Shaping a minibinder against YybR

YybR is a putative helix-turn-helix transcriptional regulator from Actinomycetota. The site considered here is an arginine-rich surface of helices, strands and a proline-containing loop.

Target sequence, possibly a single domain: METTHPHTACDDASHRGDLYSAECPCRDILDLVASKWSALIIGRLEERAHRFGELRRAVPGITQKMLTQTLRGLEHDGLVDRTVLAHKRPPQVEYSLTDLGHTVTEPLAAMREWTERHLPDVRAARLRFDEPTPG

Starting binder, 76 residues: SEAARAREAREEIDEFLDNVLSMSKAPPGRIERFRRNFLRASRAAIENGDVERADDLLDADEILGGFSEEALARYE

A model of the two together, with the target as the first chain:
């Protein structure tokens, strides 16, 4: 039995994605946007544009490689702009959110807030899970 | 002298930073030498807490890091 049917999302700009379809391209978008590093980077860029080095310092624990990879993904998906400031001496590179990028700041901020607020609850649940099971 | 060589190396990096956009016309070997010196200078700036210089060097690397030899020919 064939479970795949023609999917108009590839050829129809108005087609909404379906994350519960294993073949939907919107799953790749979610993978990027919901990643730890994307959520933290987008949070900093919501405040203001940043140079590369500023982002690296503003997101503790991120490596240069991970920052580069994440920024390239966000730029590829149209969430972040990379701008060369040729008028600066020396020239600089600045990253900022696009209009599309700004549409995801609120849901990501909610996820960060939930994580920070419920850290003790999650730690308690982990301790219970890790306890030996009584008979 | 060691001090004179260090000052000359620093001045070379500073000139490179001021002219990074125009360096696309430089011979490939010269650009590679600048990139090696620049990586060393970037590490030193970070170790010394010279945040502004480290940021300038990282931005220069970002400008050139997206440029293969073919991309450097297209850089203005």
């Amino acid at each position: 039995m064939e479970t795949t049917h023609p999917h108009t999302a590839c050829d129809d700009a108005s087609h909404r994605g379906d994350l519960y379809s294993a073949e939907c391209p919107c799953r790749d978008i979610l993978d990027l946007v919901a990643s730890k590093w994307s959520a933290l980077i987008i949070g900093r860029l919501e405040e203001r544009a940043h140079r590369f080095g500023e982002l690296r310092r503003a997101v503790p624990g991120i490596t240069q490689k991970m920052l580069t990879q994440t920024l390239r993904g966000l730029e590829h998906d149209g969430l972040v702009d990379r701008t060369v400031l040729a008028h600066k001496r020396p020239p600089q590179v600045e990253y900022s959110l696009t209009d599309l990028g700004h549409t995801v700041t609120e849901p990501l901020a909610a996820m960060r807030e939930w994580t920070e607020r419920h850290l003790p609850d999650v730690r308690a649940a982990r301790l219970r899970f890790d306890e030996p099971t009584p008979g | 002298s060691e001090a004179a060589r260090a000052r000359e190396a620093r001045e070379e990096i500073d000139e490179f930073l001021d002219n990074v956009l125009s360096m696309s016309k430089a011979p490939p070997g010269r650009i590679e030498r600048f990139r090696r010196n620049f990586l060393r200078a970037s590490r030193a700036a970070i170790e010394n807490g010279d945040v502004e210089r480290a940021d300038d060097l990282l931005d220069a690397d970002e400008i050139l890091g997206g440029f293969s030899e073919e991309a450097l020919a297209r850089y203005e």

The binder meets the site with helices 1 and 3. All structures and binding effects described here are computed, not measured. Each round makes swaps in the parent sequence, the best binder up to that point.

1. Asp55→Glu lengthens a helix 3 residue that forms a salt bridge with target Arg57 and a backbone hydrogen bond to target Arg51. Given this swap, the binder will likely bind far worse. No reliable pose emerges. Charge is conserved, so the extra length may fit poorly in these surroundings.

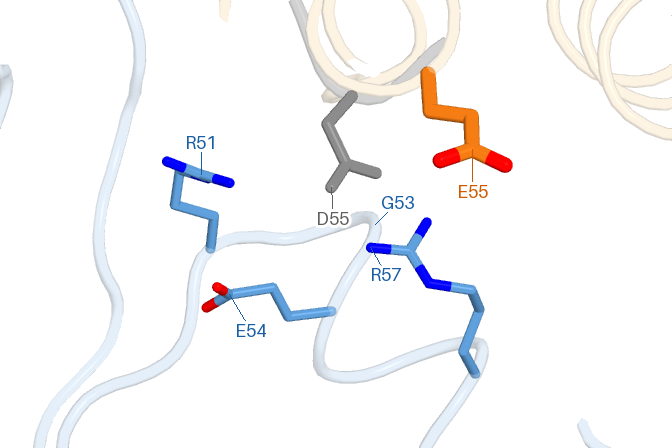
Asp55→Glu near target Arg51 and Arg57, with the old side chain gray, the new one orange and target residues blue. Here and below, any dashes link polar atoms that lie close in one sampled model; the description keeps to bonds found in a majority of the models.

2. Ala41→Leu changes a helix 2 position with no steady target contact. Bearing it, the binder is predicted to bind more strongly, and it becomes the parent sequence. Leu41 also stays off the target, but binder Val51 now meets target Arg57, and binder Asp55 and Leu58 meet target Gly53, although the hydrogen bond to target Arg51 is lost. Altered packing within the binder may reseat helix 3.

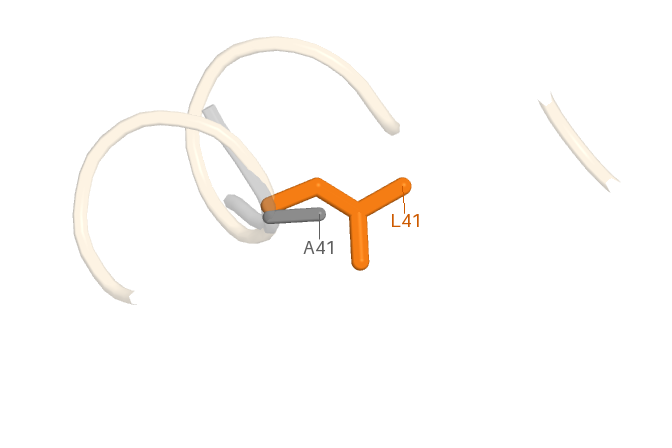
Ala41→Leu, with no target residue close enough to draw.

3. Asp59→Glu + Glu69→Asp alters two helix 3 acids. Asp59 pairs with target Arg51 and hydrogen-bonds to the target backbone at Gly53 and Val93; Glu69 pairs with target Arg72. The modeled complex suggests much looser binding. Glu59 reaches target Phe52 but loses the Gly53 bond, and neither Asp69 nor binder Glu62 holds Arg72. Side-chain length seems to matter, though either swap could be responsible.

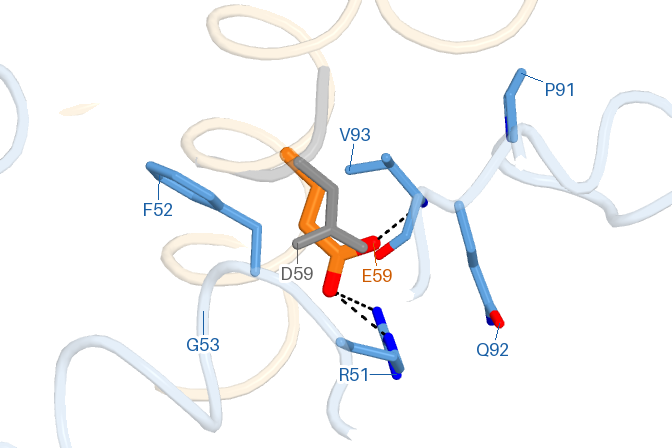
Asp59→Glu beside target Arg51, Phe52, Gly53 and Val93.

4. Ile63→Gly removes a helix 3 side chain nestled against target Val84, Pro91, Gln92 and Val93. The variant is thought to be far less able to bind, and it finds no convincing placement. Glycine probably leaves this largely nonpolar patch uncovered and may also weaken the helix.

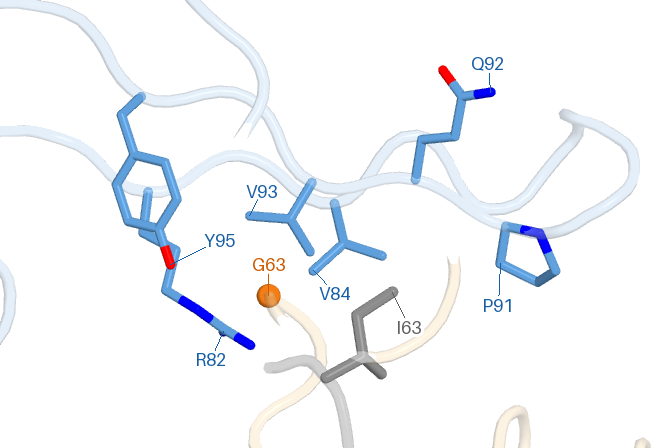
Ile63→Gly facing target Val84, Pro91, Gln92 and Val93.

5. Val51→Phe enlarges a helix 3 residue resting against target Arg57. With this swap, the binder will likely bind much worse. The complex has no dependable arrangement, perhaps because the ring crowds the edge of the interface.

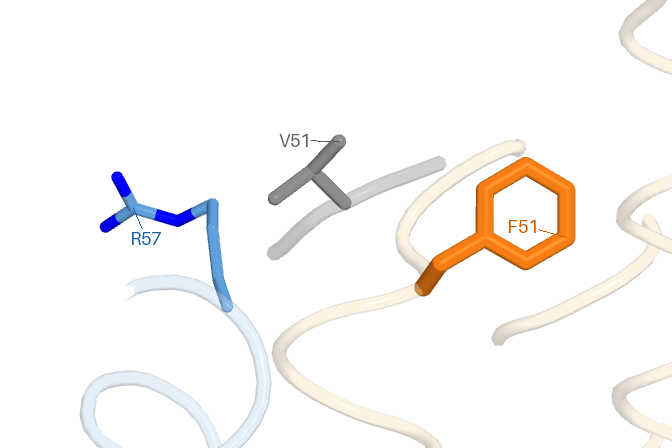
Val51→Phe next to target Arg57.

6. Asp56→Glu + Asp59→Trp + Glu62→Trp + Ile63→Trp rebuilds the face of helix 3. Both aspartates pair with target Arg51, Glu62 hydrogen-bonds to target Thr68 and Tyr95, and Ile63 covers the nonpolar patch. Bearing these swaps, the binder is expected to bind far less strongly. No credible pose remains. The tryptophans plausibly overfill the interface while removing polar bonds, but individual effects cannot be separated.

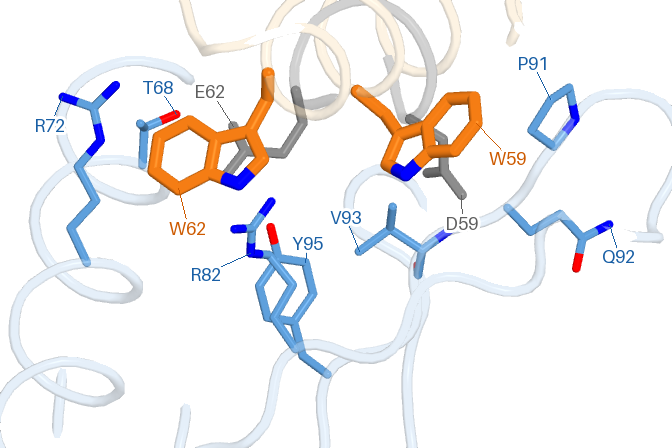
Glu62→Trp and Asp59→Trp near target Thr68, Arg82, Val93 and Tyr95.

7. Gly66→Ala + Glu69→Arg changes the far end of helix 3, where Gly66 grazes target Arg72 and Arg82 and Glu69 pairs with Arg72. The modeled complex suggests tighter binding, and both swaps enter the parent sequence. Ala66 only brushes Arg82, while Arg69 lies against Arg72 despite their like charges. Binder Glu62 loses its bonds to both target arginines. Arginines can stack, but these contacts do not readily explain the gain.

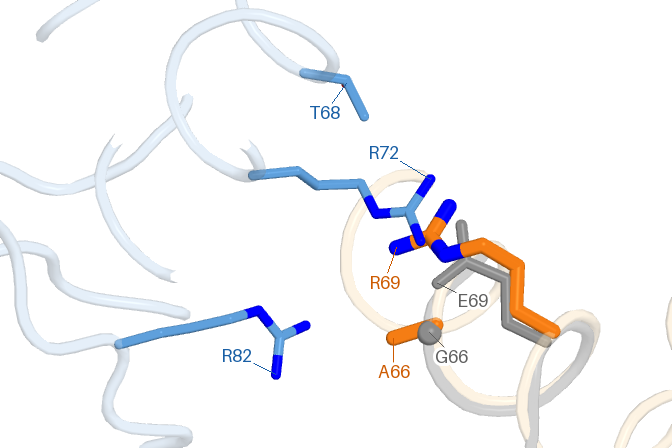
Glu69→Arg and Gly66→Ala near target Thr68, Arg72 and Arg82.

8. Asp55→Glu + Arg69→Glu replaces the residue contacting target Gly53 and Arg57 and the one lying against target Arg72. The variant is thought to be much less able to bind. Its pose is unresolved, and the loss cannot be assigned to either swap.

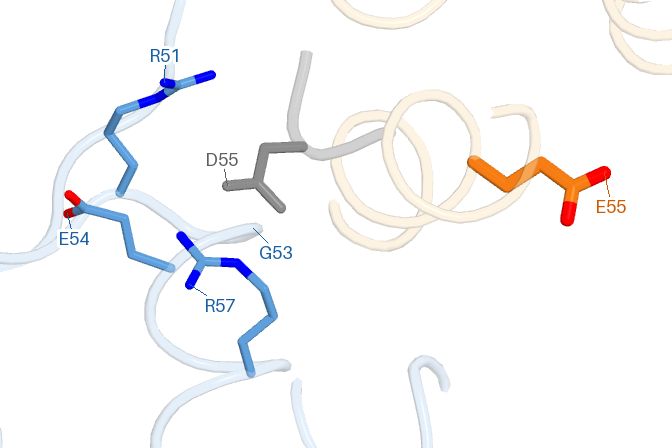
Asp55→Glu near target Gly53 and Arg57, with the designs superposed.

9. Leu21→Asp + Asp55→Phe + Glu62→Phe + Arg69→Asp spans both contact helices. Leu21, in helix 1, touches target Ala86 and Pro91; the others engage target Arg57, Thr68 and Tyr95, and Arg72, respectively. So altered, the binder will likely bind far worse. No trustworthy complex forms, possibly because charge now faces a nonpolar surface while phenyl rings face polar partners.

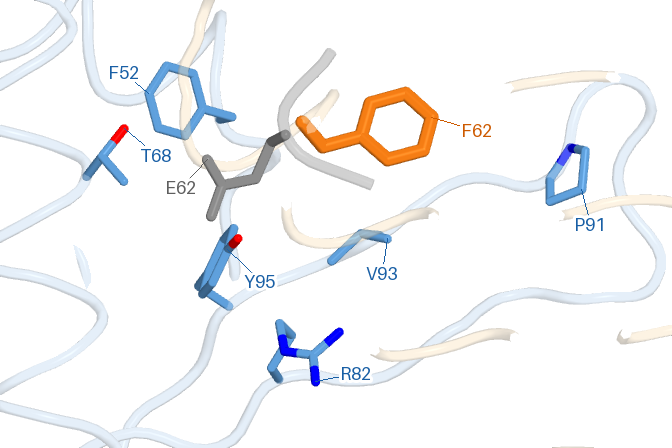
Glu62→Phe among target Phe52, Thr68, Val93 and Tyr95.

10. Arg69→Glu alone reverses the charge beside target Arg72. Bearing it, the binder is predicted to bind much less strongly. The pose changes, and Glu69 makes no lasting contact. Because glutamate paired with Arg72 when binder position 66 was glycine, the preference for arginine may depend on the neighboring Ala66.

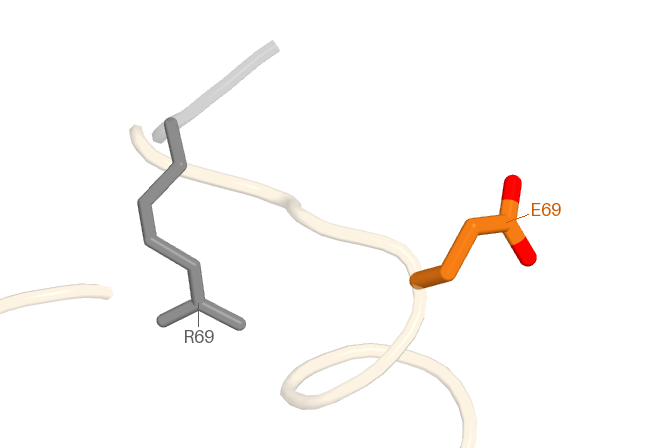
Arg69→Glu in superposed designs, with no target residue close enough to draw.

11. Leu21→Ile + Asp56→Ile alters residues flanking the target loop: Leu21 touches its Ala86 and Pro91, while Asp56 touches its Pro90 and pairs with target Arg51. The modeled complex suggests far looser binding. Ile21 loses Ala86, and Ile56 keeps Pro90 but cannot form the salt bridge. Binder Asp59 and Ile63 also shed contacts, suggesting that the disturbance spreads along helix 3.

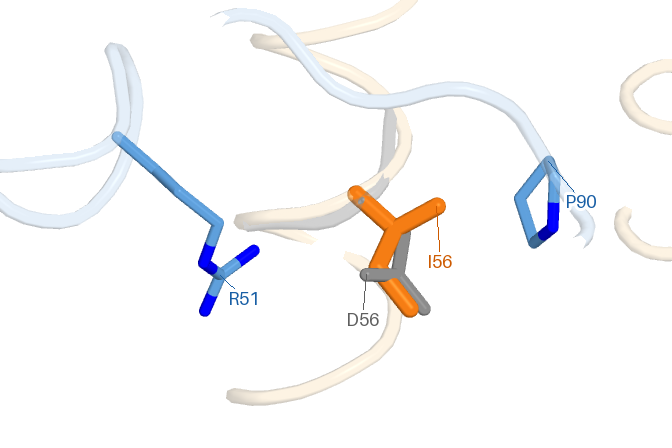
Asp56→Ile beside target Arg51 and Pro90.

12. Leu58→Ile reshapes a helix 3 side chain lying against target Phe52, Gly53, Arg56 and Gln64. The variant is thought to be far less able to bind. Ile58 keeps only Phe52 and Gly53, and binder Ile63 slips off target Val84. Branching closer to the backbone apparently denies isoleucine the reach of leucine.

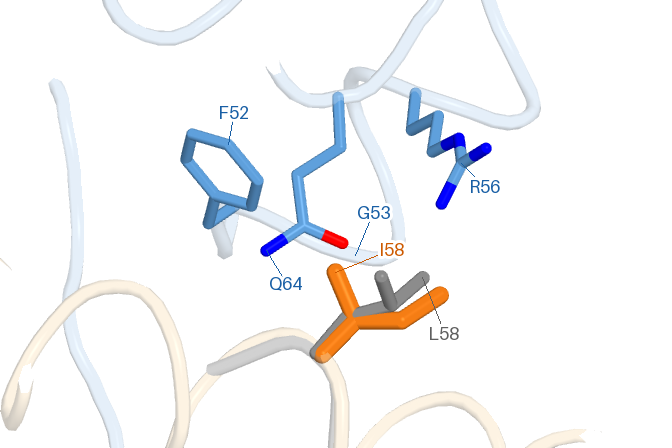
Leu58→Ile against target Phe52, Gly53, Arg56 and Gln64.

13. Asp55→Gly + Asp61→Asn removes helix 3 acids that bond to target Arg57 and Gln64, respectively. Given this pair, the binder will likely bind much worse. It docks differently, with the Gly55 backbone bonding to target Arg82 and Asn61 making no steady contact. The acids may help fix the orientation of the helix.

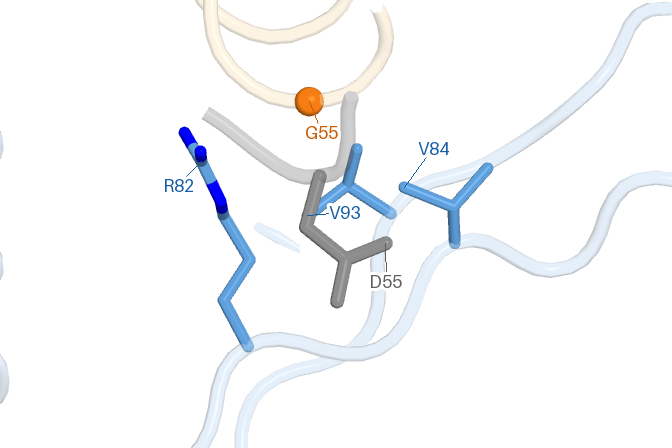
Asp55→Gly near target Arg82, Val84 and Val93, with the designs superposed.

14. Ala44→Arg + Val51→Ala + Asp55→Glu + Ala66→Gly combines a helix 2 position lacking steady contacts with two touching target Arg57 and one brushing target Arg82. Bearing these swaps, the binder is expected to bind more strongly, and it becomes the parent sequence. Arg44 and Ala51 make no steady contact, Glu55 keeps the Arg57 salt bridge, and Gly66 still grazes Arg82. Binder Glu62 regains its backbone bond to Arg82, which binder Arg69 also approaches. The smaller Ala51 may make room for the glutamate disfavored in round 1, but no swap is isolated here.

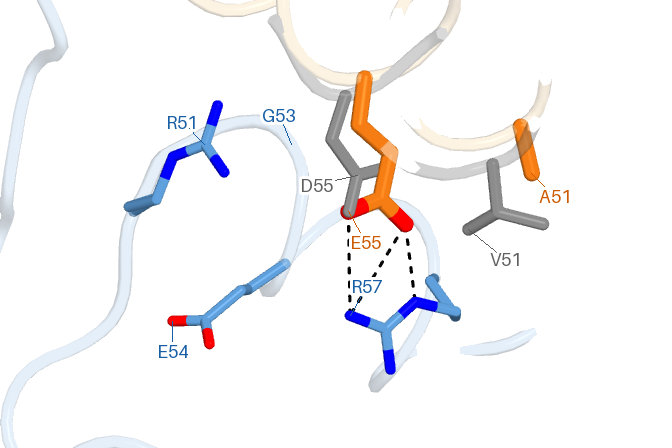
Asp55→Glu and Val51→Ala near target Gly53 and Arg57.

15. Asp18→Gln + Glu62→Thr replaces the helix 1 partner of target Arg89 and the acid bonded to target Thr68 and Tyr95. The modeled complex suggests much looser binding, with no settled pose. Glutamine cannot form the salt bridge, and threonine is probably too short to bridge Thr68 and Tyr95; either loss could dominate.

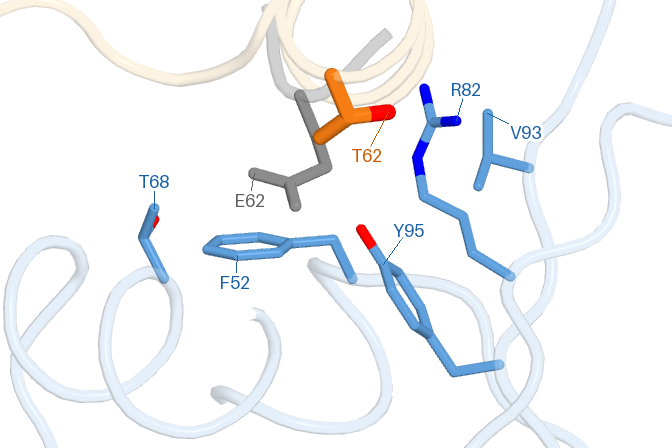
Glu62→Thr near target Thr68, Arg82 and Tyr95.

16. Leu21→Glu puts a charge on the residue covering target Ala86 and Pro91. The variant is thought to be far less able to bind. The binder shifts, Glu21 finds no steady partner, and binder Leu17 leaves target Pro90. This stretch of loop seems to need nonpolar contact, despite the many arginines nearby.

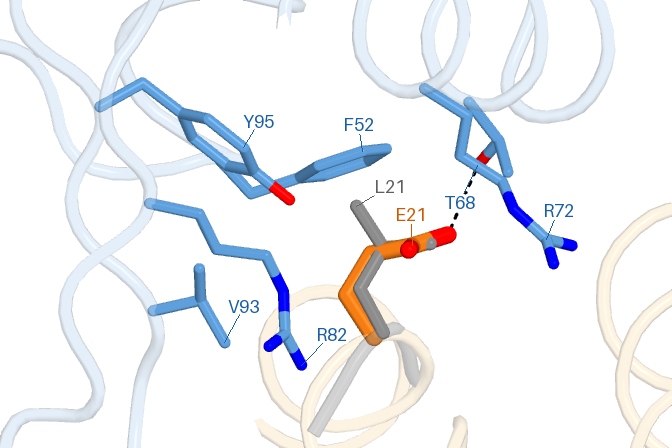
Leu21→Glu in superposed designs, shown with target Phe52, Thr68, Arg72 and Tyr95.

The best design is that of round 14, which has a confidently modeled interface and is predicted to bind far better than the start. It carries Ala41→Leu + Ala44→Arg + Val51→Ala + Asp55→Glu + Glu69→Arg.

Final sequence: SEAARAREAREEIDEFLDNVLSMSKAPPGRIERFRRNFLRLSRRAIENGDAERAEDLLDADEILGGFSREALARYE

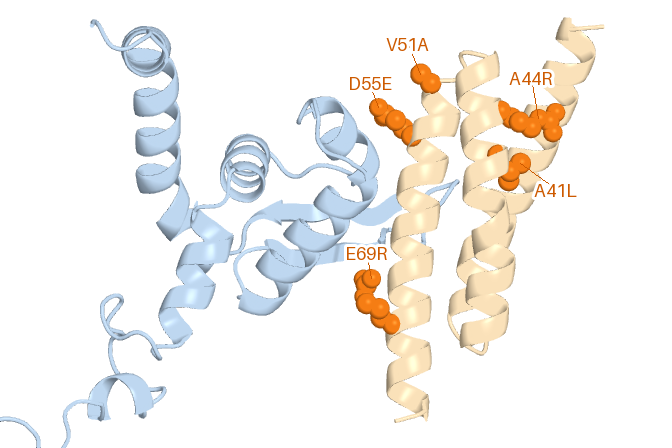
The final complex, with the target pale blue, the binder pale orange and side chains that differ from the start as orange spheres.

The predictions favor closely fitted aliphatic side chains on the binder: Leu21 on target Ala86 and Pro91, Leu58 beside target Phe52 and Gln64, and Ile63 on target Val84, Pro91 and Val93. Around them they favor acids, with binder Asp18 at target Arg89, Asp56 and Asp59 at target Arg51, Asp or Glu55 at target Arg57 depending on context, Asp61 at target Gln64, and Glu62 at target Thr68 and Tyr95. Most of these acids were changed only in combination, so their separate worth is less certain. Binder Arg69 is favored beside target Arg72, at least with Ala66, so charge matching alone is an incomplete guide. The predictions argue against aromatic bulk on the contact face of helix 3, charge at binder position 21, glycine at 63, and even isoleucine in place of Leu58.